User: The target is the antitoxin YezG from Jeotgalicoccus: MGLFDFLKPEEDNNEADDKTQESYSELSTGLDDFPNPSWGQVESAVRDVIEAEDSFATLGFYNRNLEVDSLQCIKFENGYTIEALPARKSEEFGKIYHLDGLSYEETIKYFEEFYETQEISGYKNFSEDSL
The starting binder is a nanobody: QVQLQESGGGLVQPGGSLRLSCAASGFTFSGYDMYWVRQAPEKGLEWVSTIKRFGGRKYYKDSVKGRFTVSRDNAKNTLYLQMNSLKPEDAAQYYCARRNHSRGGFFYRGQGTQVTVSS

Computed backbone of the complex, before any changes:
């Protein structure tokens, strides 16, 4: 434990331990987490994904009683993969609905839909894997 | 290669306590959100708890709040779940898990450890 550990936590951790009713959104990348992200932040994160370990963008809307609460993208040589992830409280938790080989334009359309509506059209027709 | 190994399960009476551990290797443990999930026989997988990689924020399934505590020790590459006031409905195979961001979102998980609650 270093002297600098007390300089890191600027955010209120008390909220995370016991807050069950507060909805929130989050953008996670390989480098950082961004609470309540703007569309510009989401768009930039998706654009910046490269084919590398730990390069990804995950947009989530949590504690909103959604069937799917997060959308992730990763990049492979043949294009983007998006993943629609069933919510933590869903009976489908642990499933991964994914669509592979997407262009950037196709990928960003899904992220824009999810950002604006919290829906991912047609996700049940995607390829399905499980945890 | 990513490895996760759960331990600490066992048989306890209702109201008892157990502490689960998950030893992680093959990746930079401190850089990943970690999850506890469980599965009872012939049931689907159920999320139990999350602990974030940054800031240490913790999230719990409603039915375990106040009874379970997730924690991590990044220096030891170990994830923990302290389970108090155990109930019969908590009986399950417990797994720790990490997201697989390099293969399209599959999770890595261990073999699990069994928690049995019986009078």
């Amino acid at each position: 434990m270093g002297l600098f550990d007390f300089l890191k936590p600027e955010e209120d951790n008390n909220e995370a331990d016991d807050k069950t009713q507060e909805s929130y959104s989050e953008l996670s990348t390989g480098l950082d987490d961004f609470p309540n992200p703007s569309w510009g932040q989401v768009e930039s994160a998706v654009r910046d994904v490269i084919e590398a370990e730990d390069s990804f963008a995950t947009l989530g809307f949590y504690n909103r009683n959604l069937e799917v609460d997060s959308l992730q993208c990763i990049k492979f040589e043949n294009g983007y993969t998006i993943e629609a992830l069933p919510a933590r409280k869903s009976e489908e938790f642990g499933k991964i609905y994914h669509l592979d080989g997407l262009s950037y334009e196709e990928t960003i359309k899904y992220f824009e839909e999810f950002y604006e509506t919290q829906e991912i059209s047609g996700y049940k027709n995607f390829s399905e894997d499980s945890l | 290669q990513v490895q996760l190994q759960e331990s600490g399960g066992g048989l306890v009476q209702p109201g008892g306590s157990l502490r689960l551990s998950c030893a992680a290797s093959g990746f930079t443990f401190s850089g990943y959100d970690m999850y506890w999930v469980r599965q009872a026989p012939e049931k689907g997988l159920e999320w139990v708890s999350t602990i974030k990689r940054f800031g240490g924020r913790k999230y719990y399934k409603d039915s375990v709040k106040g009874r379970f505590t997730v924690s991590r020790d990044n220096a030891k590459n170990t994830l923990y779940l302290q389970m108090n006031s155990l109930k019969p409905e908590d009986a399950a195979q417990y797994y720790c898990a990490r997201r697989n961001h390099s293969r399209g979102g599959f999770f890595y998980r261990g073999q699990g450890t069994q928690v049995t609650v019986s009078s």
Where does it sit?

Expert: Structures and outcomes here are all computed rather than measured, each effect coming from a comparison of predicted interfaces. Numbering is sequential along each chain, without an antibody scheme.

The site is mostly strands. The binder's CDR2 loop meets the target's acidic Glu26 and Asp33, while CDR3 reaches target Phe56, Gln72 and Ile96. Framework residues Val37, Leu45 and Trp47 cover a hydrophobic patch around target Phe93 and Leu131. Each design mutates the best binder so far, called the reference.

User: What happens with glutamine in place of Arg53 and valine in place of Tyr59?

Expert: In CDR2, Arg53 forms a salt bridge with target Asp33 and a hydrogen bond to the target's Thr29 backbone, while Tyr59 rests on target Ala16 and Tyr24. The pair is predicted to weaken binding. Both replacements only graze the target, probably too short to keep those contacts.

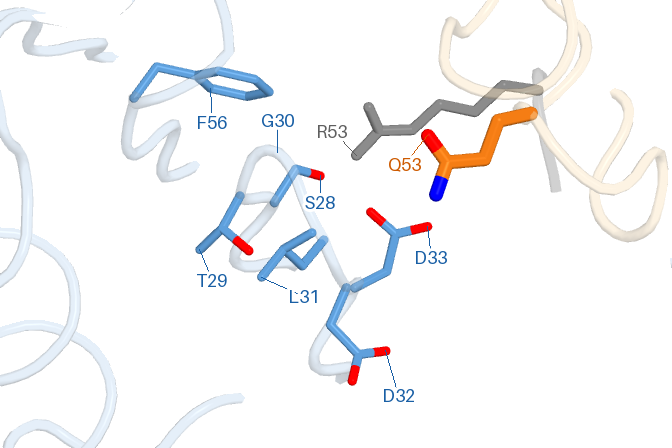
Glutamine (orange) in place of Arg53 (gray), with target residues including Thr29 and Asp33 in blue. These views use one predicted model apiece and draw its polar contacts as dashes; the discussion ignores those that don't recur across predictions.

User: And tryptophan in place of Phe107?

Expert: This CDR3 residue lies against target Leu131. The predicted effect is positive, and the design becomes the reference. The larger ring also reaches target Phe93, plausibly burying more of the hydrophobic patch. The binder shifts, and its Arg99 gains a salt bridge with target Glu83.

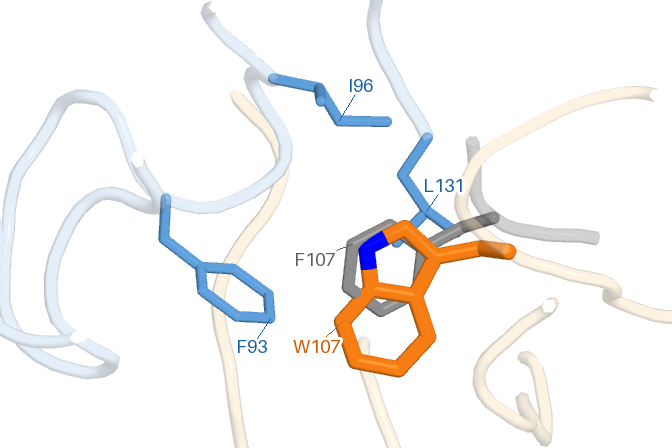
Tryptophan in place of Phe107, beside target Phe93, Ile96 and Leu131.

User: How about glutamine in place of Lys58 and tyrosine in place of His101?

Expert: Lys58 in CDR2 pairs with target Asp12. His101 in CDR3 leans on target Phe56 and hydrogen-bonds to target Gln72. By the model, this design is less likely to bind. Tyrosine touches both of histidine's partners, but the hydrogen bond and lysine's salt bridge are gone. Either loss could matter.

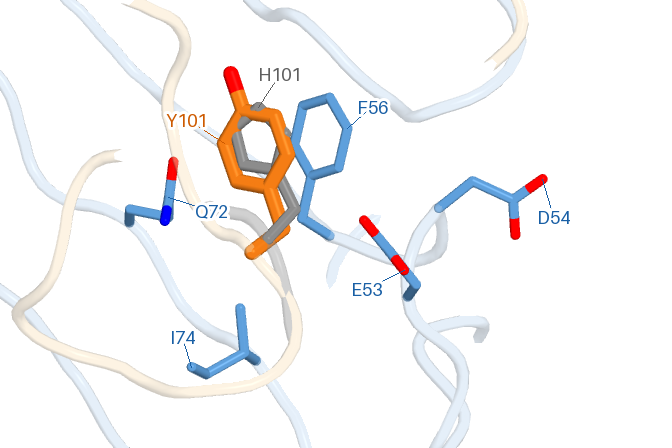
Tyrosine in place of His101, near target Phe56, Gln72 and Ile74.

User: Take glutamate in place of Arg99, proline in place of His101, isoleucine in place of Ser102 and leucine in place of Trp107.

Expert: In order, these CDR3 residues contact the target's Glu83, Phe56, Glu53 and hydrophobic patch. The predicted effect is strongly negative. No reliable placement emerges, so new contacts are unknown, though glutamate facing target Glu83 could be repelled.

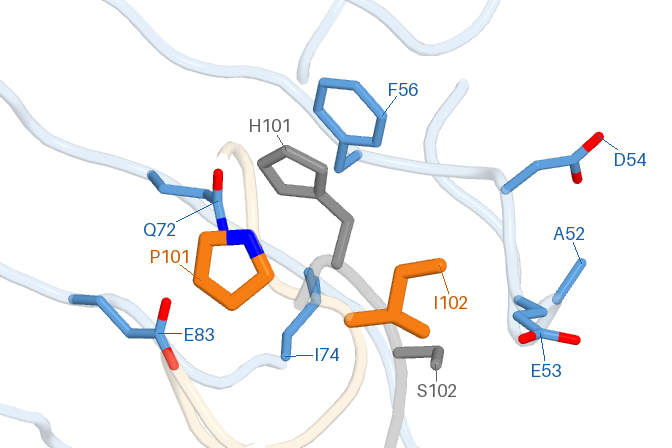
Proline in place of His101 and isoleucine in place of Ser102, with target Glu53, Phe56 and Gln72.

User: What about histidine in place of Arg57, tyrosine in place of both His101 and Trp107, and leucine in place of Gly104?

Expert: Arg57 pairs with target Asp17, His101 meets target Phe56 and Gln72, Trp107 covers the patch, and Gly104 has no lasting partner. These mutations are predicted to weaken binding greatly. Leucine reaches target Thr81 and His98, but the binder moves, position 107 loses target Phe93, and the bridge to target Glu83 breaks. Those losses may outweigh the added packing.

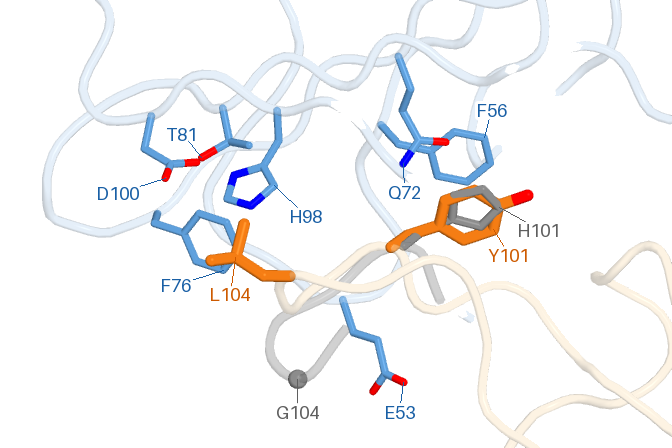
Tyrosine in place of His101 and leucine in place of Gly104, with target Phe56, Gln72, Thr81 and His98.

User: And proline in place of Thr28, arginine in place of Ser102, tyrosine in place of Arg103 and phenylalanine in place of Trp107?

Expert: Thr28 in CDR1 makes no stable contact, Ser102 touches target Glu53, Arg103 meets target Phe76, and Trp107 spans the patch. The model finds this design far less likely to bind and cannot place it confidently. Undoing the tryptophan gain may contribute, but no mutation is isolated.

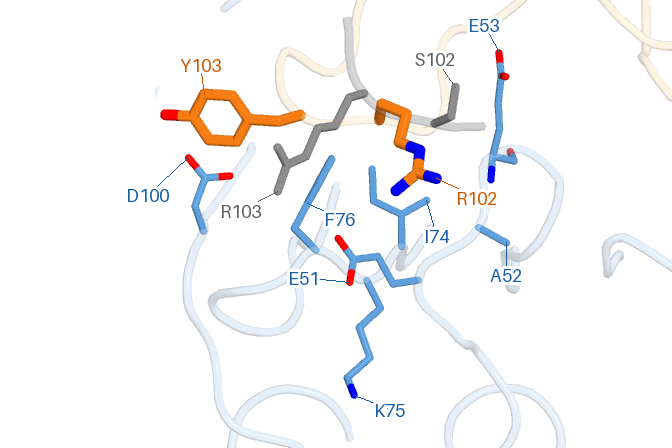
Arginine in place of Ser102 and tyrosine in place of Arg103, with target Glu53 and Phe76.

User: What do isoleucine in place of Arg57 and serine in place of Asn100 do?

Expert: Arg57 bridges to target Asp17, and Asn100 brushes target Gln72. Predicted binding is about unchanged, so the reference stays. Serine keeps the light touch and isoleucine finds no partner, suggesting that this salt bridge is dispensable.

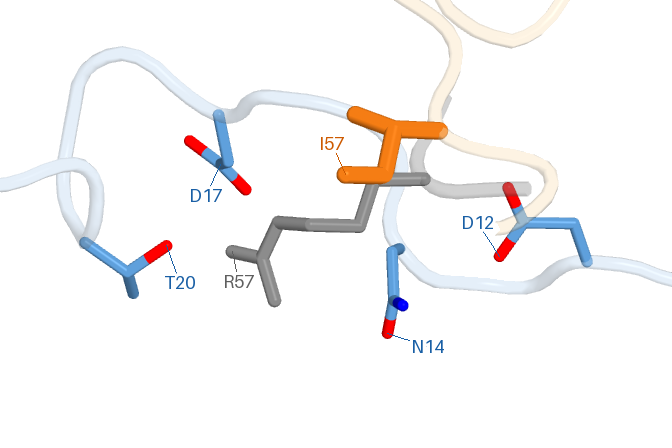
Isoleucine in place of Arg57, near target Asn14 and Asp17.

User: Consider tyrosine in place of Arg53 and arginine in place of Lys58.

Expert: Arg53 holds the target's Asp33 side chain and its Thr29 and Asp32 backbone, while Lys58 pairs with target Asp12. A large negative effect is predicted, with no trustworthy pose. Since position 58 keeps its charge, losing Arg53 seems the likelier cause.

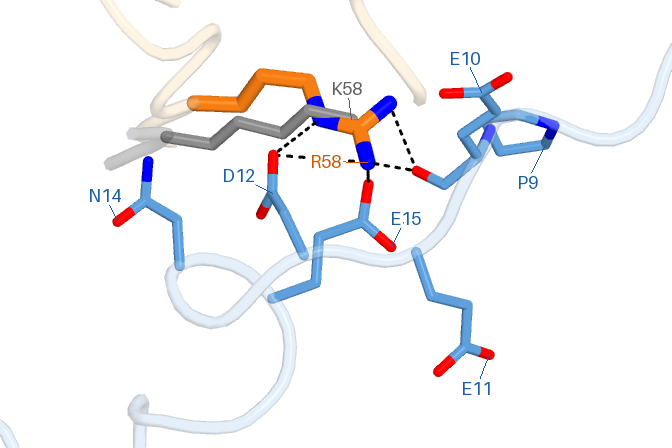
Arginine in place of Lys58, with target Glu11, Asp12 and Glu15.

User: What about histidine in place of Arg53, alone?

Expert: That involves the same salt bridge and backbone hydrogen bonds, and it is predicted to weaken binding. Histidine only skims target Gly30 and Asp33, and the binder shifts. This acidic stretch appears to suit arginine's reach, charge and multiple hydrogen-bond donors.

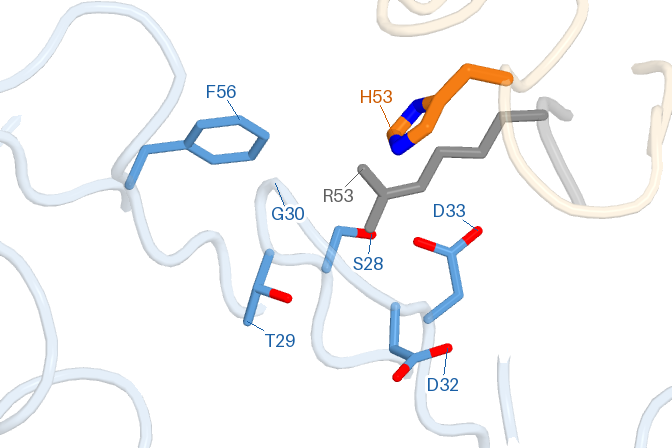
Histidine in place of Arg53, beside target Thr29, Gly30, Asp32 and Asp33.

User: And serine in place of Gly55 with tyrosine in place of His101?

Expert: Gly55 in CDR2 has no regular partner, and His101 engages target Phe56 and Gln72. This design is more likely to bind, by the model, and both mutations join the reference. Serine stays clear of the target, while tyrosine packs against histidine's partners. Its broader ring may fit better, but tyrosine also appeared in designs that fared worse, so the contacts leave the credit unsettled.

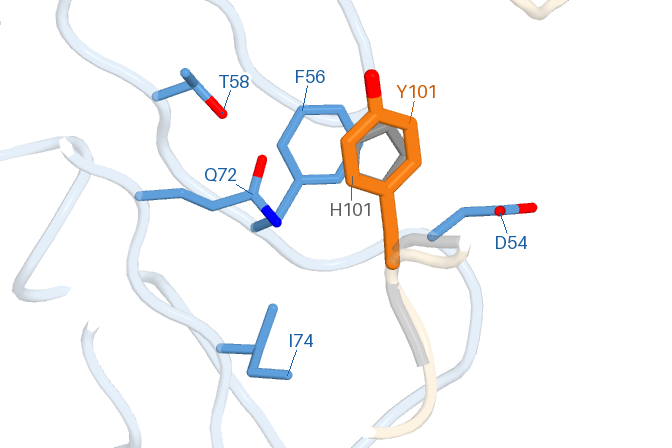
Tyrosine in place of His101, with target Phe56, Thr58, Gln72 and Ile74.

User: How do glutamine in place of Lys58 and proline in place of Gly104 fare?

Expert: Lys58 now just brushes target Asn14 and Asp17, and Gly104 skims target Ile74, Phe76 and Glu83. The predicted effect is neutral, and neither is kept. Proline settles against target Phe76 and Thr81, but binder Phe106 loses target Asp129, possibly an even trade.

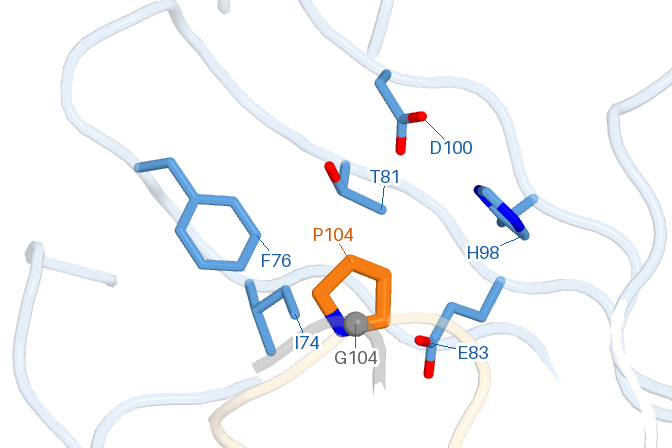
Proline in place of Gly104, near target Phe76 and Thr81.

User: Take aspartate in place of Phe54, leucine in place of Arg57, lysine in place of Tyr59 and glycine in place of Arg99.

Expert: Phe54 covers target Leu31 and Asp32, Arg57 grazes target Ala16, Tyr59 meets target Tyr24, and Arg99 engages target Glu83 and Leu85. Binding is predicted to weaken sharply. Leucine rests on target Ala16 and lysine hydrogen-bonds to target Tyr24, but positions 54 and 99 disengage as the pose changes. Aspartate probably suits that acidic stretch poorly, and glycine offers no side chain for packing.

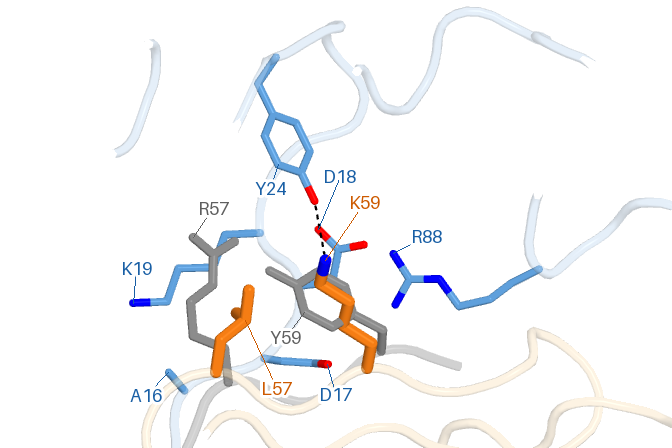
Lysine in place of Tyr59 and leucine in place of Arg57, with target Ala16, Asp17 and Tyr24.

User: What of arginine in place of Gly31, histidine in place of Arg99, serine in place of Asn100 and phenylalanine in place of Trp107?

Expert: Gly31 and Asn100 lack steady partners, Arg99 bridges to target Glu83, and Trp107 spans target Phe93, Ile96 and Leu131. The predicted effect is negative. In a shifted pose, histidine lacks the bridge and phenylalanine retains only target Leu131, again suggesting that the patch favors the larger ring.

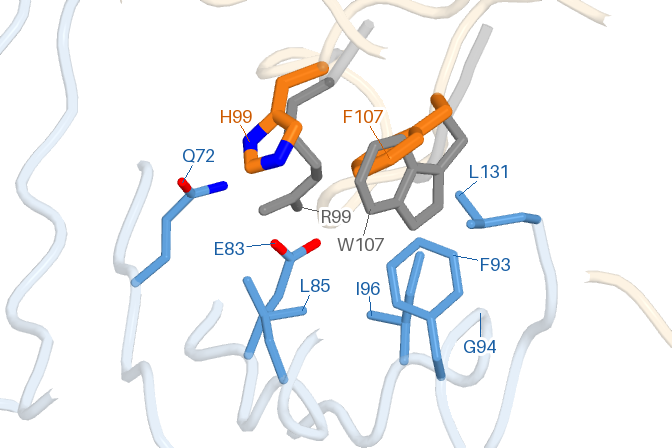
Histidine in place of Arg99 and phenylalanine in place of Trp107, with target Glu83, Phe93 and Leu131.

User: And aspartate in place of both Lys58 and Ser102?

Expert: Lys58 lies loosely by target Asp17, and Ser102 touches target Glu53. The model rates this design less likely to bind. Neither aspartate holds a contact, and binder Arg99 loses its salt bridge. Repulsion from the acidic surface is a plausible cause.

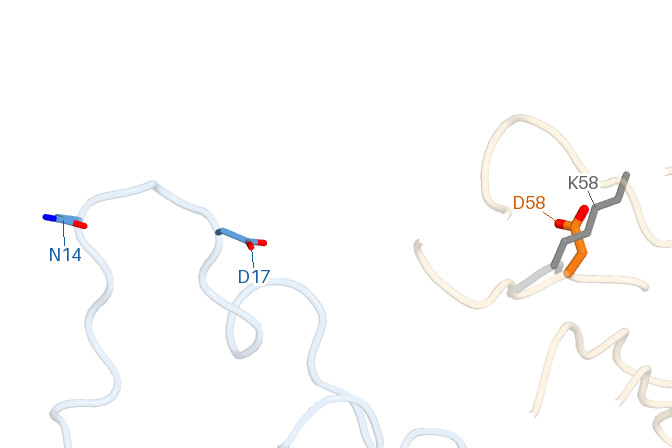
Aspartate in place of Lys58, near target Asn14 and Asp17.

User: How about arginine in place of Tyr59 and tyrosine in place of Gly104?

Expert: Tyr59 packs against and hydrogen-bonds to target Tyr24, while Gly104 lightly touches target Phe76. The pair is predicted to weaken binding substantially. Arginine preserves both interactions and the new tyrosine meets target Phe76, Thr81 and Asp100. However, binder Trp107 loses target Ile96, and binder Arg109 loses target Leu131. Bulk at 104 may displace the loop, though the contacts hardly explain so large a drop.

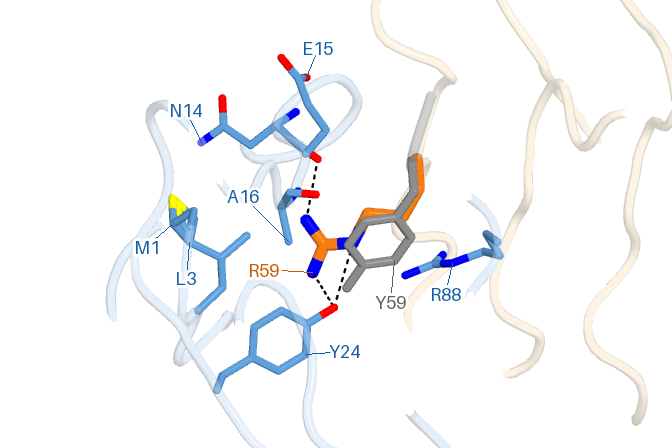
Arginine in place of Tyr59, with target Ala16, Tyr24 and Arg88.

User: What about serine in place of Asn100 with proline in place of Gly104?

Expert: Asn100 has no persistent contact, and Gly104 skims the surface around target Phe76. Together they are predicted to strengthen binding, giving a new reference. Serine grazes target Gln72, and proline packs against target Phe76, perhaps also stiffening CDR3. Each appeared earlier in a neutral design, so the benefit may depend on context.

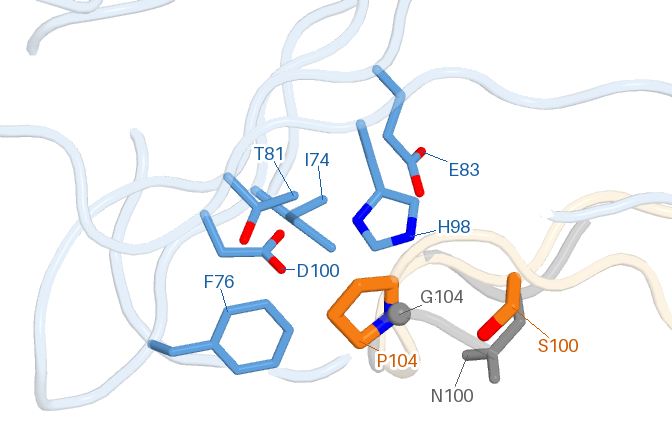
Proline in place of Gly104 and serine in place of Asn100, with target Ile74, Phe76 and Glu83.

User: Consider glutamate in place of the binder's Asp33, isoleucine in place of Arg57, glutamine in place of Lys58 and leucine in place of Arg99.

Expert: Asp33 in CDR1 sits near the target's own Asp33, a like charge. Arg57 brushes target Ala16, Lys58 touches target Asp17, and Arg99 engages target Glu83 and Leu85. The predicted effect is positive, and all four are carried forward. The binder resettles, with glutamate bridging to target Arg88, leucine against target Ile96, and positions 57 and 58 free. Binder Tyr35 gains target Phe93, and Tyr101 gains target Ile74. Better charge matching and packing may repay the salt bridges lost from Arg99 and Lys52, but no single mutation can claim the gain.

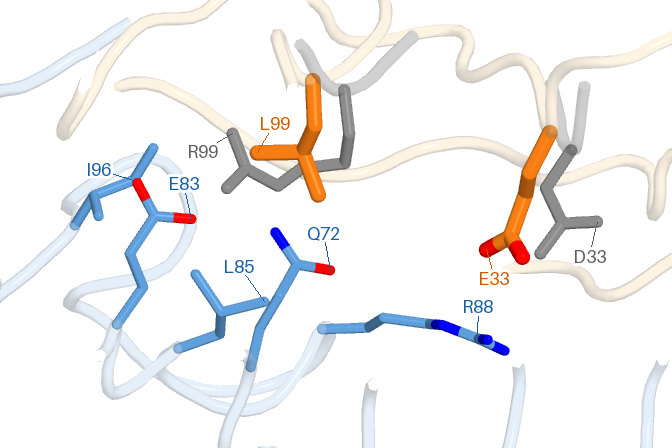
Leucine in place of Arg99 and glutamate in place of binder Asp33, with target Glu83, Arg88 and Ile96.

User: And leucine in place of Phe106?

Expert: This CDR3 ring only grazes target Glu83 and Ile96. Predicted binding hardly changes, and the reference stands. Leucine touches both just as lightly, so the ring seems unnecessary. Binder Pro104 gains contacts without evident benefit.

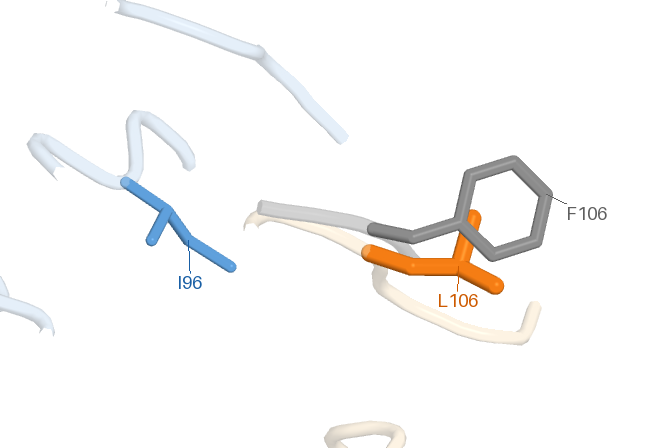
Leucine in place of Phe106, beside target Ile96.

User: Which design is best overall?

Expert: The one carrying Glu33, Ser55, Ile57, Gln58, Leu99, Ser100, Tyr101, Pro104 and Trp107. By the model, it is far more likely to bind than the start, with a confidently predicted interface.

Its sequence is: QVQLQESGGGLVQPGGSLRLSCAASGFTFSGYEMYWVRQAPEKGLEWVSTIKRFSGIQYYKDSVKGRFTVSRDNAKNTLYLQMNSLKPEDAAQYYCARLSYSRPGFWYRGQGTQVTVSS

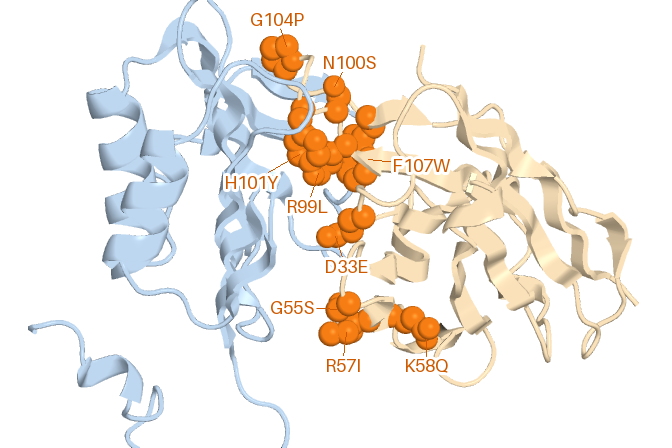
The final complex, with the target pale blue, the binder pale orange and side chains that differ from the start as orange spheres.

User: What does this target want from a binder?

Expert: The predictions favor tryptophan at 107, which joins the framework in covering the target's Phe93, Ile96 and Leu131, and arginine at 53, facing target Asp33 and the nearby backbone. Single mutations support both.

With less certainty, they favor phenylalanine at 54 over target Leu31, glutamate at 33 opposite target Arg88, and a CDR3 that packs through Leu99, Tyr101 and Pro104. Binder Lys52, Asp62 and Arg98 add salt bridges to target Glu26, Lys89 and Glu53, respectively. Positions 57 and 106 look tolerant.

They argue against smaller side chains at 107 and against replacing Arg53. Judging only from combined mutations, they also disfavor bulk at 104 and acidic residues at 54, 58, 99 or 102, near the target's own acids.